Q: How does a small helical binder grip a surface that mixes exposed aromatic rings with carboxylates, which are costly to pull out of water? The target is an archaeal rhodanese-related sulfurtransferase.

Target sequence: MPETVPTLVEPEWLESHLHDPDLRVVDCTVHLTYDNETGEMNGESGRSEWNDSHIPGSVFVDLFEDLSETDDPEYSFQLPAPEDFAAEMESAGIGDDTRVVAYDDPRDDLSNEWAARFWWMLQAYGHEQVGVLNGGWKRWTRENRPVSDTSPPSREVTFTPDFRPERRADKDDVVDSVSEETETDACVVNALWQEDYAELRIPNSENVPSVGDQAIIDTETNTYLPTDEIRQRFTQAGATDDAKVITYCGGGIAASSAALAARAAGFEDVAVYDGSMEEWRADPDLPTASDD

Starting 86-residue binder: MSAREVYERLVHKLLQAASGEPRLVLMQVQNLAMSLENRVERKGEDPRELLERARRRVEDFRDDPSIPPGLYRKLLEAVEELEAEL

Modelled complex:
């Protein structure tokens, strides 16, 4: 019987499972850019880097062009429709019985956050057998593990999306969770830098930065902190042992990393507010908080 | 200039300066832009207060080892150019 995929996958585990017939490794690297002419943020694909060298048996998935809503989206990186998501999973050889390990290698920055985004999207569509390679491509190659430049064989698979509303908080869920008038034990967590949280946040949210000096990621190794330290960061932010944790950031990517970390630390009821501050601040009737 | 005009010009200059930089740097500039827009639209800050806030955040980048020194100076120059126009 196949072994359950850890939420945080160590390179030793992945290397020992590379030849498992039901495993699919996914490179989901995005390089963010700013287009001076349109004034828009764009996601440049990491596909050319994957073509040159990748984890053996991996495929590439374009989170920006292929796995974000394009039909009049309300915010950046919006979760695509279930039919569109399913088609991309089938094209990647990911079916209902596939175990998935995601990794990334963004330019000159921390690994994990794009892989965590893909992890979360699978969770949101009911696919539980997915984990993130802790430290990504940079750690894999730093440890001299196997690489390839060949594509894996195609597979005929069926992916059946089963949307899980408990994994995706919408704007109304967050309003209810931060309201003093509702009975909730949800902990709403801002995943941005402490300075960003101080300057603009959802009222009554807490801060567990996904990057920076106080972060849940060690910037020297590009790996998550030990899970007991991660858990301590969330409990210090007010999450009780059985809390619902709702993560947000500017656009939902750093929030996915914080959600992954919370799950790895043993919080079972974890959701991402996909619209994050981009959606929240666009509504003039919703409050914001700042230290000044 | 109005606070809205200062905001629009500053954000354009900051994002142009950060284009092509690593994700973490670009995201920090975008986060600053969101906080400044909030100040213009919800807090009623005047143009000088807005620039003072932007300067404080940009100055935090000086001591951040992940921020290239050349980028820090470009961001600071963007703030200073607008300060000189007030």
């Amino acid at each position: 019987m196949p072994e359950t995929v850890p939420t945080l996958v160590e390179p030793e585990w992945l290397e020992s499972h590379l030849h498992d017939p039901d495993l699919r490794v996914v490179d989901c690297t995005v390089h963010l850019t700013y287009d001076n002419e349109t004034g828009e943020m764009n996601g440049e694909s990491g596909r050319s880097e994957w073509n040159d060298s990748h984890i053996p048996g991996s495929v590439f998935v374009d989170l920006f062009e292929d796995l974000s809503e394009t039909d009049d989206p309300e915010y950046s990186f919006q979760l695509p429709a279930p039919e569109d998501f399913a088609a991309e999973m089938e094209s990647a050889g990911i079916g209902d019985d596939t175990r998935v390990v995601a990794y990334d290698d963004p330019r000159d920055d921390l690994s994990n956050e794009w892989a965590a985004r893909f992890w979360w999207m699978l969770q949101a569509y009911g696919h539980e057998q997915v984990g993130v390679l802790n430290g990504g491509w940079k750690r894999w190659t730093r440890e001299n593990r196997p690489v390839s430049d060949t594509s894996p064989p195609s597979r005929e698979v069926t992916f059946t999306p089963d949307f899980r509303p408990e994994r995706r908080a919408d704007k109304d869920d967050v309003v209810d969770s931060v309201s003093e008038e509702t009975e909730t034990d949800a902990c709403v967590v801002n995943a941005l830098w402490q300075e960003d949280y101080a300057e603009l946040r959802i009222p009554n949210s807490e801060n567990v930065p996904s990057v920076g000096d106080q972060a849940i990621i060690d910037t020297e190794t590009n790996t998550y902190l030990p899970t007991d330290e991660i858990r301590q960061r969330f409990t210090q932010a007010g999450a009780t042992d059985d809390a619902k944790v709702i993560t947000y950031c500017g656009g939902g990517i750093a929030a996915s990393s914080a959600a992954l970390a919370a799950r790895a630390a043993g919080f079972e009821d974890v959701a991402v507010y996909d619209g994050s501050m981009e959606e929240w601040r666009a509504d003039p009737d919703l409050p914001t908080a700042s230290d000044d | 200039m109005s606070a809205r005009e200062v905001y629009e010009r500053l954000v354009h200059k900051l994002l142009q300066a950060a284009s092509g930089e690593p994700r973490l740097v670009l995201m920090q500039v975008q986060n600053l832009a969101m906080s400044l827009e909030n100040r213009v639209e919800r807090k009623g800050e005047d143009p000088r207060e807005l620039l003072e806030r932007a300067r404080r955040r940009v100055e935090d980048f000086r001591d951040d080892p992940s921020i290239p020194p050349g980028l820090y100076r470009k961001l600071l120059e963007a703030v200073e150019e607008l300060e000189a126009e007030l």

A: It has to cover nonpolar surface while giving buried polar groups new partners. All structures and binding changes here are computed predictions, not observations.

Q: Each mutant faces the best binder so far, the reference. Is Arg53→Phe better, worse or a tie?

A: Far worse, by prediction. Arg53, in helix 3, forms a salt bridge with target Glu199, which phenylalanine cannot do. The mutant cannot be placed reliably on the target, so that explanation is an inference.

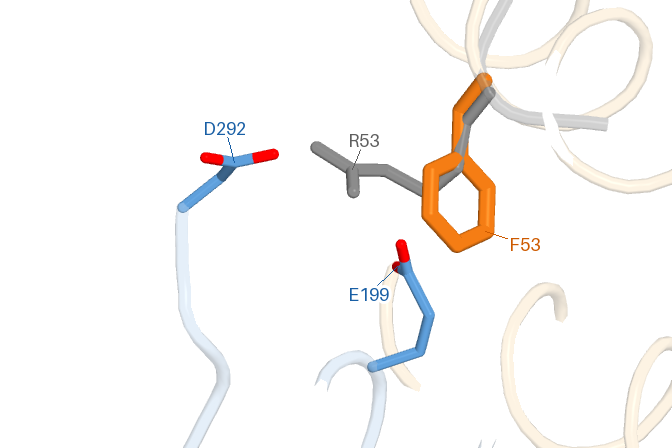
Arg53→Phe laid onto the reference pose near target Glu199 and Asp292, with the old side chain gray, the new one orange and target residues blue. These views use one predicted model apiece and draw its polar contacts as dashes; the text counts only contacts that most of the models share.

Q: Verdict on Gln28→Arg?

A: Predicted to be highly beneficial, and it becomes the reference. This helix 2 position still lies against target Trp193 and adds a salt bridge to target Asp196, so positive charge seems to suit the patch. Binder Arg39 also gains a bridge to target Asp292.

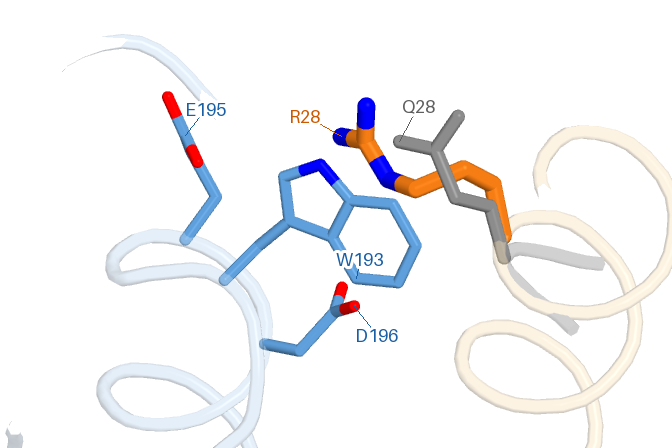
Gln28→Arg with target Trp193, Glu195 and Asp196.

Q: Do Leu15→Trp, Leu26→Tyr and Glu37→Trp together weaken or strengthen the association?

A: They weaken it in the model. Position 15, in helix 1, shifts from target Tyr34 to Gly39. In helix 2, position 26 leaves target Met41 for Tyr34, and position 37 loses its salt bridge to target Arg281. No single swap can be blamed.

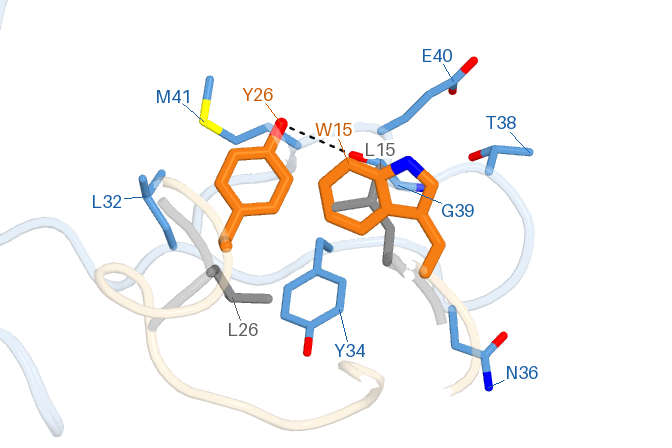
Leu26→Tyr and Leu15→Trp with target Tyr34, Gly39 and Met41.

Q: Does Pro22→Lys retain, exceed or fall short of the reference's binding?

A: It is expected to fall short. The loop proline rests on target Asp108, which lysine only grazes despite its opposite charge. Proline's rigid ring may hold that contact in place.

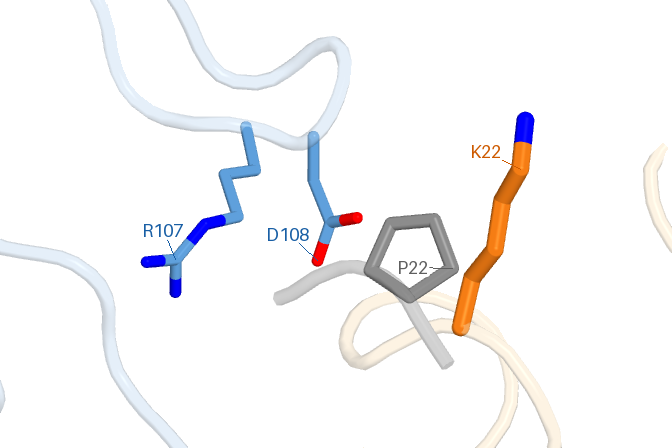
Pro22→Lys with target Arg107 and Asp108.

Q: How does Ser35→His change affinity?

A: Predicted affinity is about unchanged, so serine stays. Ser35, in helix 2, scarcely reaches target Glu199 and Leu200. Histidine settles against Glu199 alone, apparently too little to matter.

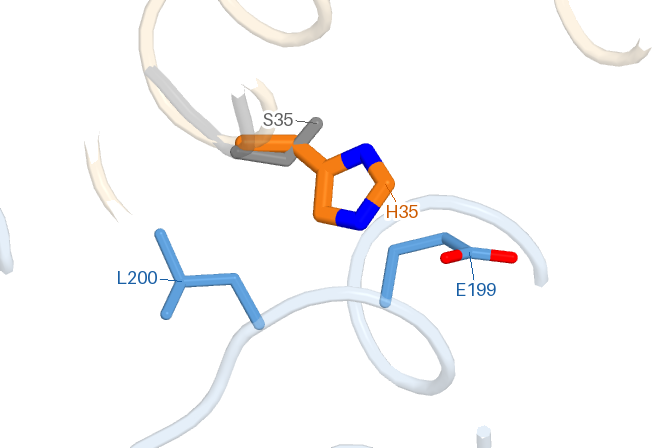
Ser35→His with target Glu199 and Leu200.

Q: Is the Arg42→Phe mutant going to bind worse?

A: Yes, far worse, the model predicts. From helix 2, Arg42 hydrogen-bonds to the target backbone at Arg281, Asp283 and Leu286. Phenylalanine leans on target Pro284 but has no side-chain donors for those carbonyls, which probably explains the loss.

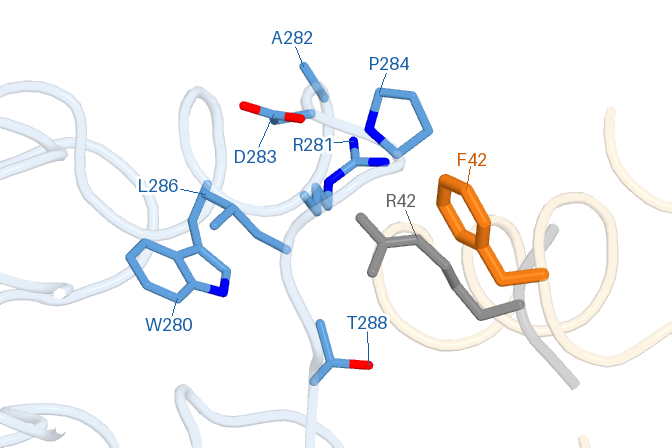
Arg42→Phe with target Arg281, Asp283, Pro284 and Leu286.

Q: Better, worse or a tie for Met27→Arg?

A: Computed to be worse. This helix 2 position leaves target Trp193 for Leu32, Leu110 and a salt bridge with Glu113. Meanwhile binder Arg23 loses its own hold on target Glu113 and Trp114, suggesting that the arginines compete for one site.

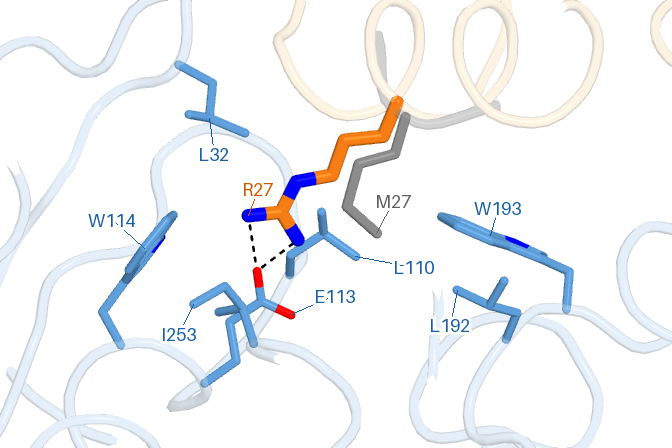
Met27→Arg with target Leu32, Leu110, Glu113 and Trp193.

Q: What is the verdict on Ser35→Ile?

A: Beneficial in the prediction, and carried forward. Isoleucine packs against both target Glu199 and Leu200, plausibly filling space that serine leaves open. Elsewhere, binder Ser19 gains a hydrogen bond to target Asn36, and binder Arg28 a salt bridge to target Glu195.

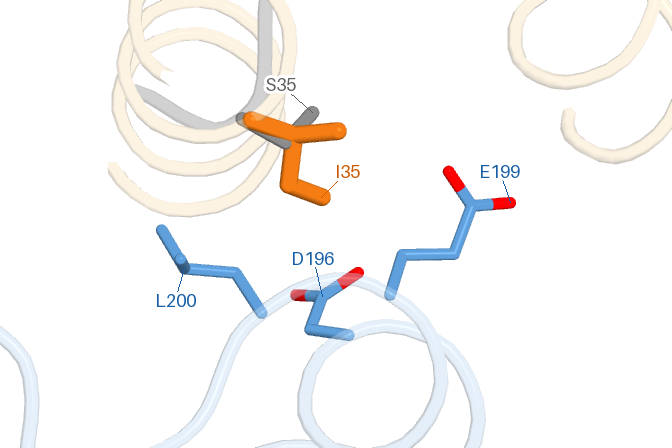
Ser35→Ile with target Asp196, Glu199 and Leu200.

Q: Does Met34→Asp weaken or strengthen the association?

A: Neither, as modelled, so methionine stays. This helix 2 position keeps touching target Arg281 and now pairs with its charge, but gives up target Met277. Gain and loss may cancel.

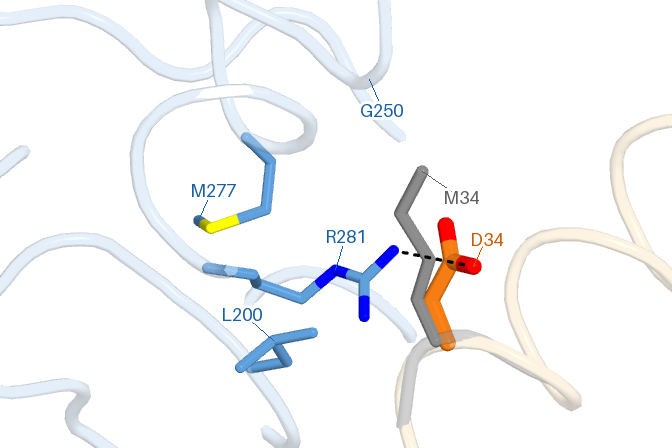
Met34→Asp with target Met277 and Arg281.

Q: Does Leu26→Met match the reference, exceed it or fall short?

A: Its predicted binding falls short. Leucine sits against target Thr33 and Met41, whereas methionine turns to target Tyr34, and binder Ser19 loses its hydrogen bond to target Asn36. The branched side chain seems to fit better.

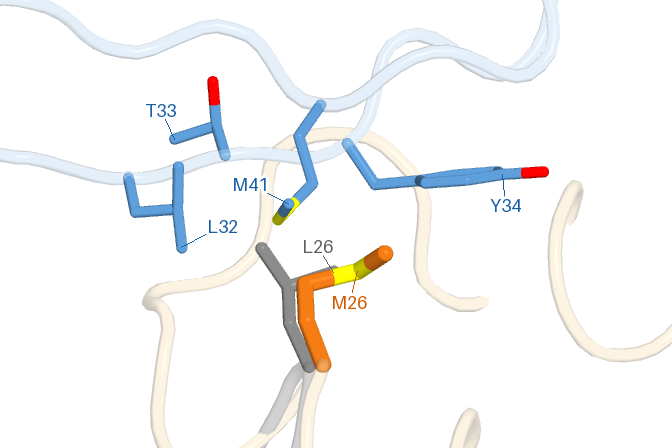
Leu26→Met with target Thr33, Tyr34 and Met41.

Q: What do Gln30→Met, Met34→Leu and Asn38→His together do to affinity?

A: They are expected to lower it. Along helix 2, position 30 still touches target Met41, and position 38 keeps target Leu200 and its hydrogen bond to Thr288. Position 34 loses target Met277, but so does the neutral aspartate mutant. The contacts offer no clear explanation.

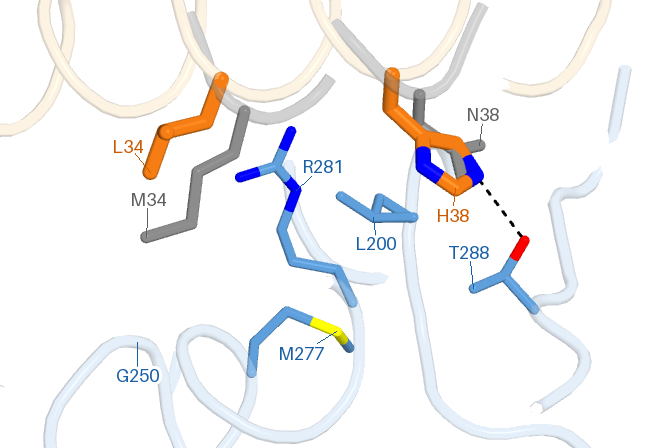
Asn38→His and Met34→Leu with target Leu200, Met277, Arg281 and Thr288.

Q: Will a mutant with His12→Val, Leu26→Phe and Arg28→Ala bind worse?

A: No, about equally by prediction, and the reference stands. Position 12, in helix 1, loses only a faint touch on target Tyr34, while binder Phe26 reaches that ring and keeps target Met41. Binder Ala28 still meets target Trp193 but forfeits the bridges to Glu195 and Asp196. Given arginine's earlier benefit, something may compensate, perhaps Phe26 or a new hydrogen bond from binder Asp64 to target Trp193.

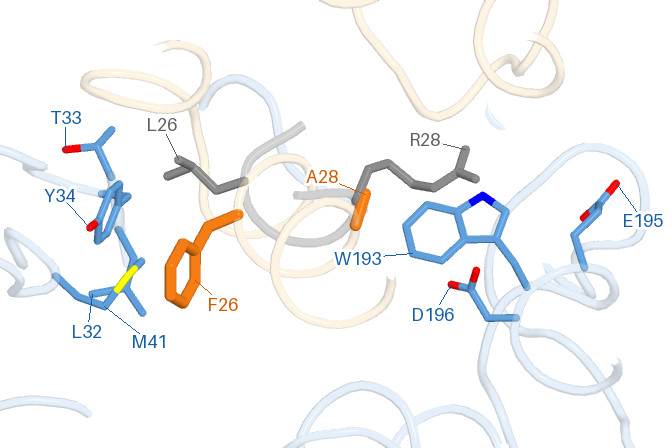
Leu26→Phe and Arg28→Ala with target Tyr34, Met41, Trp193, Glu195 and Asp196.

Q: How would you tag Arg23→Leu: better, worse or tie?

A: Worse, in the model. At the start of helix 2, leucine preserves the packing against target Leu32 and Trp114 and the backbone hydrogen bond to Asp108. It cannot replace the salt bridge to target Glu113, so charge probably matters as well as bulk.

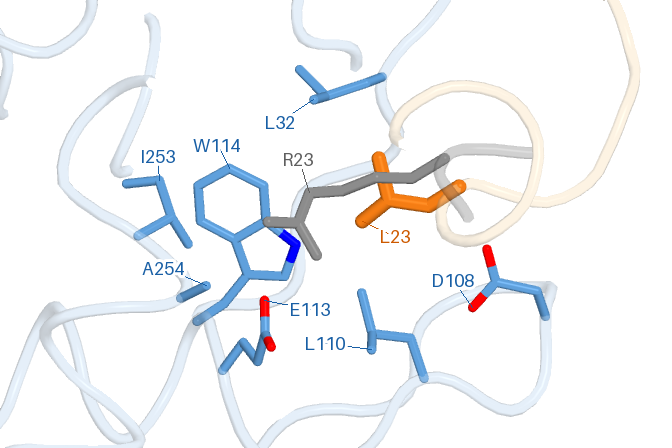
Arg23→Leu with target Leu32, Asp108, Glu113 and Trp114.

Q: Verdict on Leu24→Phe, Arg28→Lys and Met34→Arg together?

A: Predicted to be severely detrimental. In helix 2, position 24 slides from target Asp108 and Leu110 to Asp109. Lysine at 28 loses the salt bridges despite keeping the charge, and arginine at 34 brings like charge close to target Arg281. Any of these could contribute.

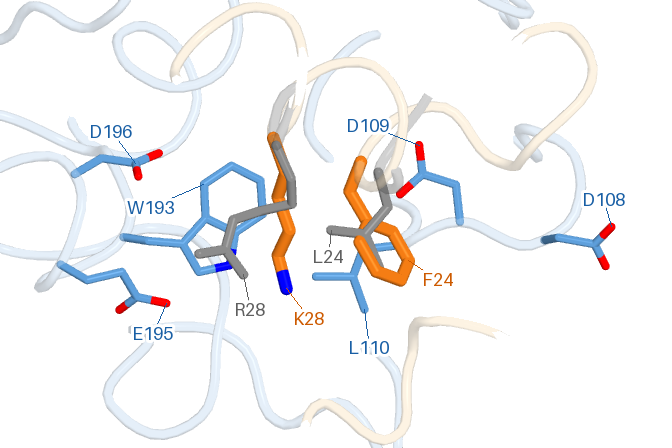
Leu24→Phe and Arg28→Lys with target Asp108, Asp109, Leu110, Trp193, Glu195 and Asp196.

Q: Is the association weaker or stronger with Arg57→Thr?

A: Neither, as computed, and arginine stays. Threonine drops this helix 3 position's salt bridge to target Glu199 and makes no lasting contact. The bridge may be dispensable because binder Arg53 pairs with the same carboxylate.

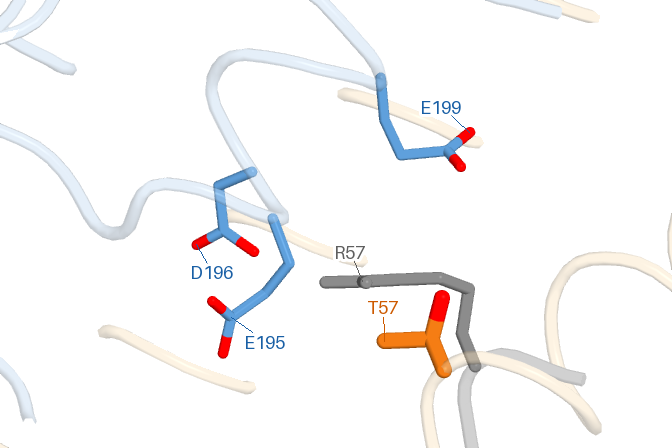
Arg57→Thr with target Glu195, Asp196 and Glu199.

Q: Does Ile35→Leu retain, exceed or fall short of the reference's binding?

A: It falls short in the prediction. Leucine keeps target Glu199 but misses Leu200, as histidine does. Since leucine and isoleucine are isomers, the position of the branch probably makes the difference.

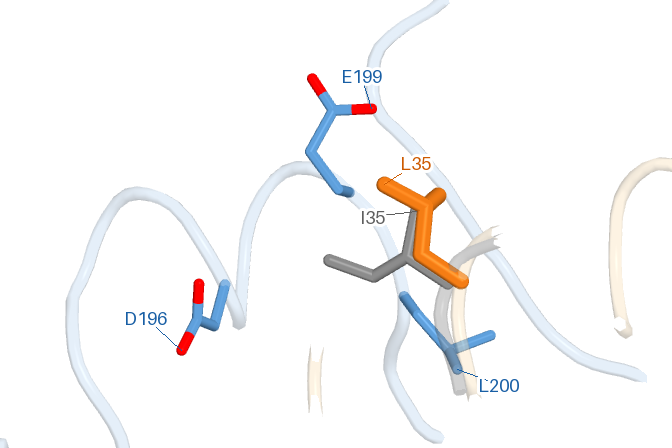
Ile35→Leu with target Asp196, Glu199 and Leu200.

Q: How do Leu24→Ile, Met34→Ser and Phe61→Trp together change affinity?

A: They are predicted to raise it, making this mutant the reference. Binder Ile24 keeps leucine's contacts with target Asp108, Leu110 and Trp193. Binder Ser34 trades target Met277 for a hydrogen bond to Arg281, and position 61 has no persistent target contact with either ring. Binder Ser19 now bonds to the target backbone at Tyr34 and Asn36. The credit cannot be assigned to any one swap.

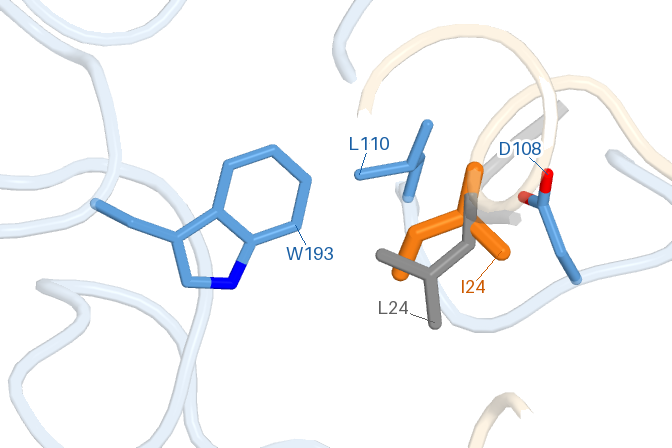
Leu24→Ile with target Asp108, Leu110 and Trp193.

Q: Which design is best overall?

A: That last mutant, predicted to bind far better than the start. It carries Leu24→Ile, Gln28→Arg, Met34→Ser, Ser35→Ile and Phe61→Trp.

Its sequence: MSAREVYERLVHKLLQAASGEPRIVLMRVQNLASILENRVERKGEDPRELLERARRRVEDWRDDPSIPPGLYRKLLEAVEELEAEL

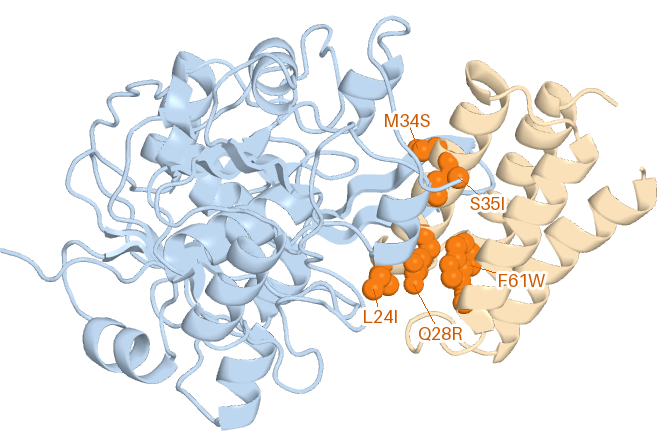
The final complex, with the target pale blue, the binder pale orange and side chains that differ from the start as orange spheres.

Q: What does this target want from a binder?

A: The predictions favor an interface carried mainly by helix 2, with well-placed arginines: binder position 23 at target Glu113, 42 at the target backbone around Asp283, and 53, from helix 3, at target Glu199. Arginine also beats glutamine at 28, beside target Trp193 and its acidic neighbours, although alanine is tolerated there in one combination.

For packing, they favor proline at binder position 22, leucine over methionine at 26, and isoleucine at 35, where it reaches target Leu200. Isoleucine at 24, serine at 34 and tryptophan at 61 are supported only as a set.

They disfavor phenylalanine at 42 or 53, leucine at 23, and an arginine at 27 that appears to displace binder Arg23. Positive charge next to target Arg281 is suspect, though never tried alone. Not every salt bridge counts: adding one at binder position 34 or removing one at 57 leaves predicted binding about the same.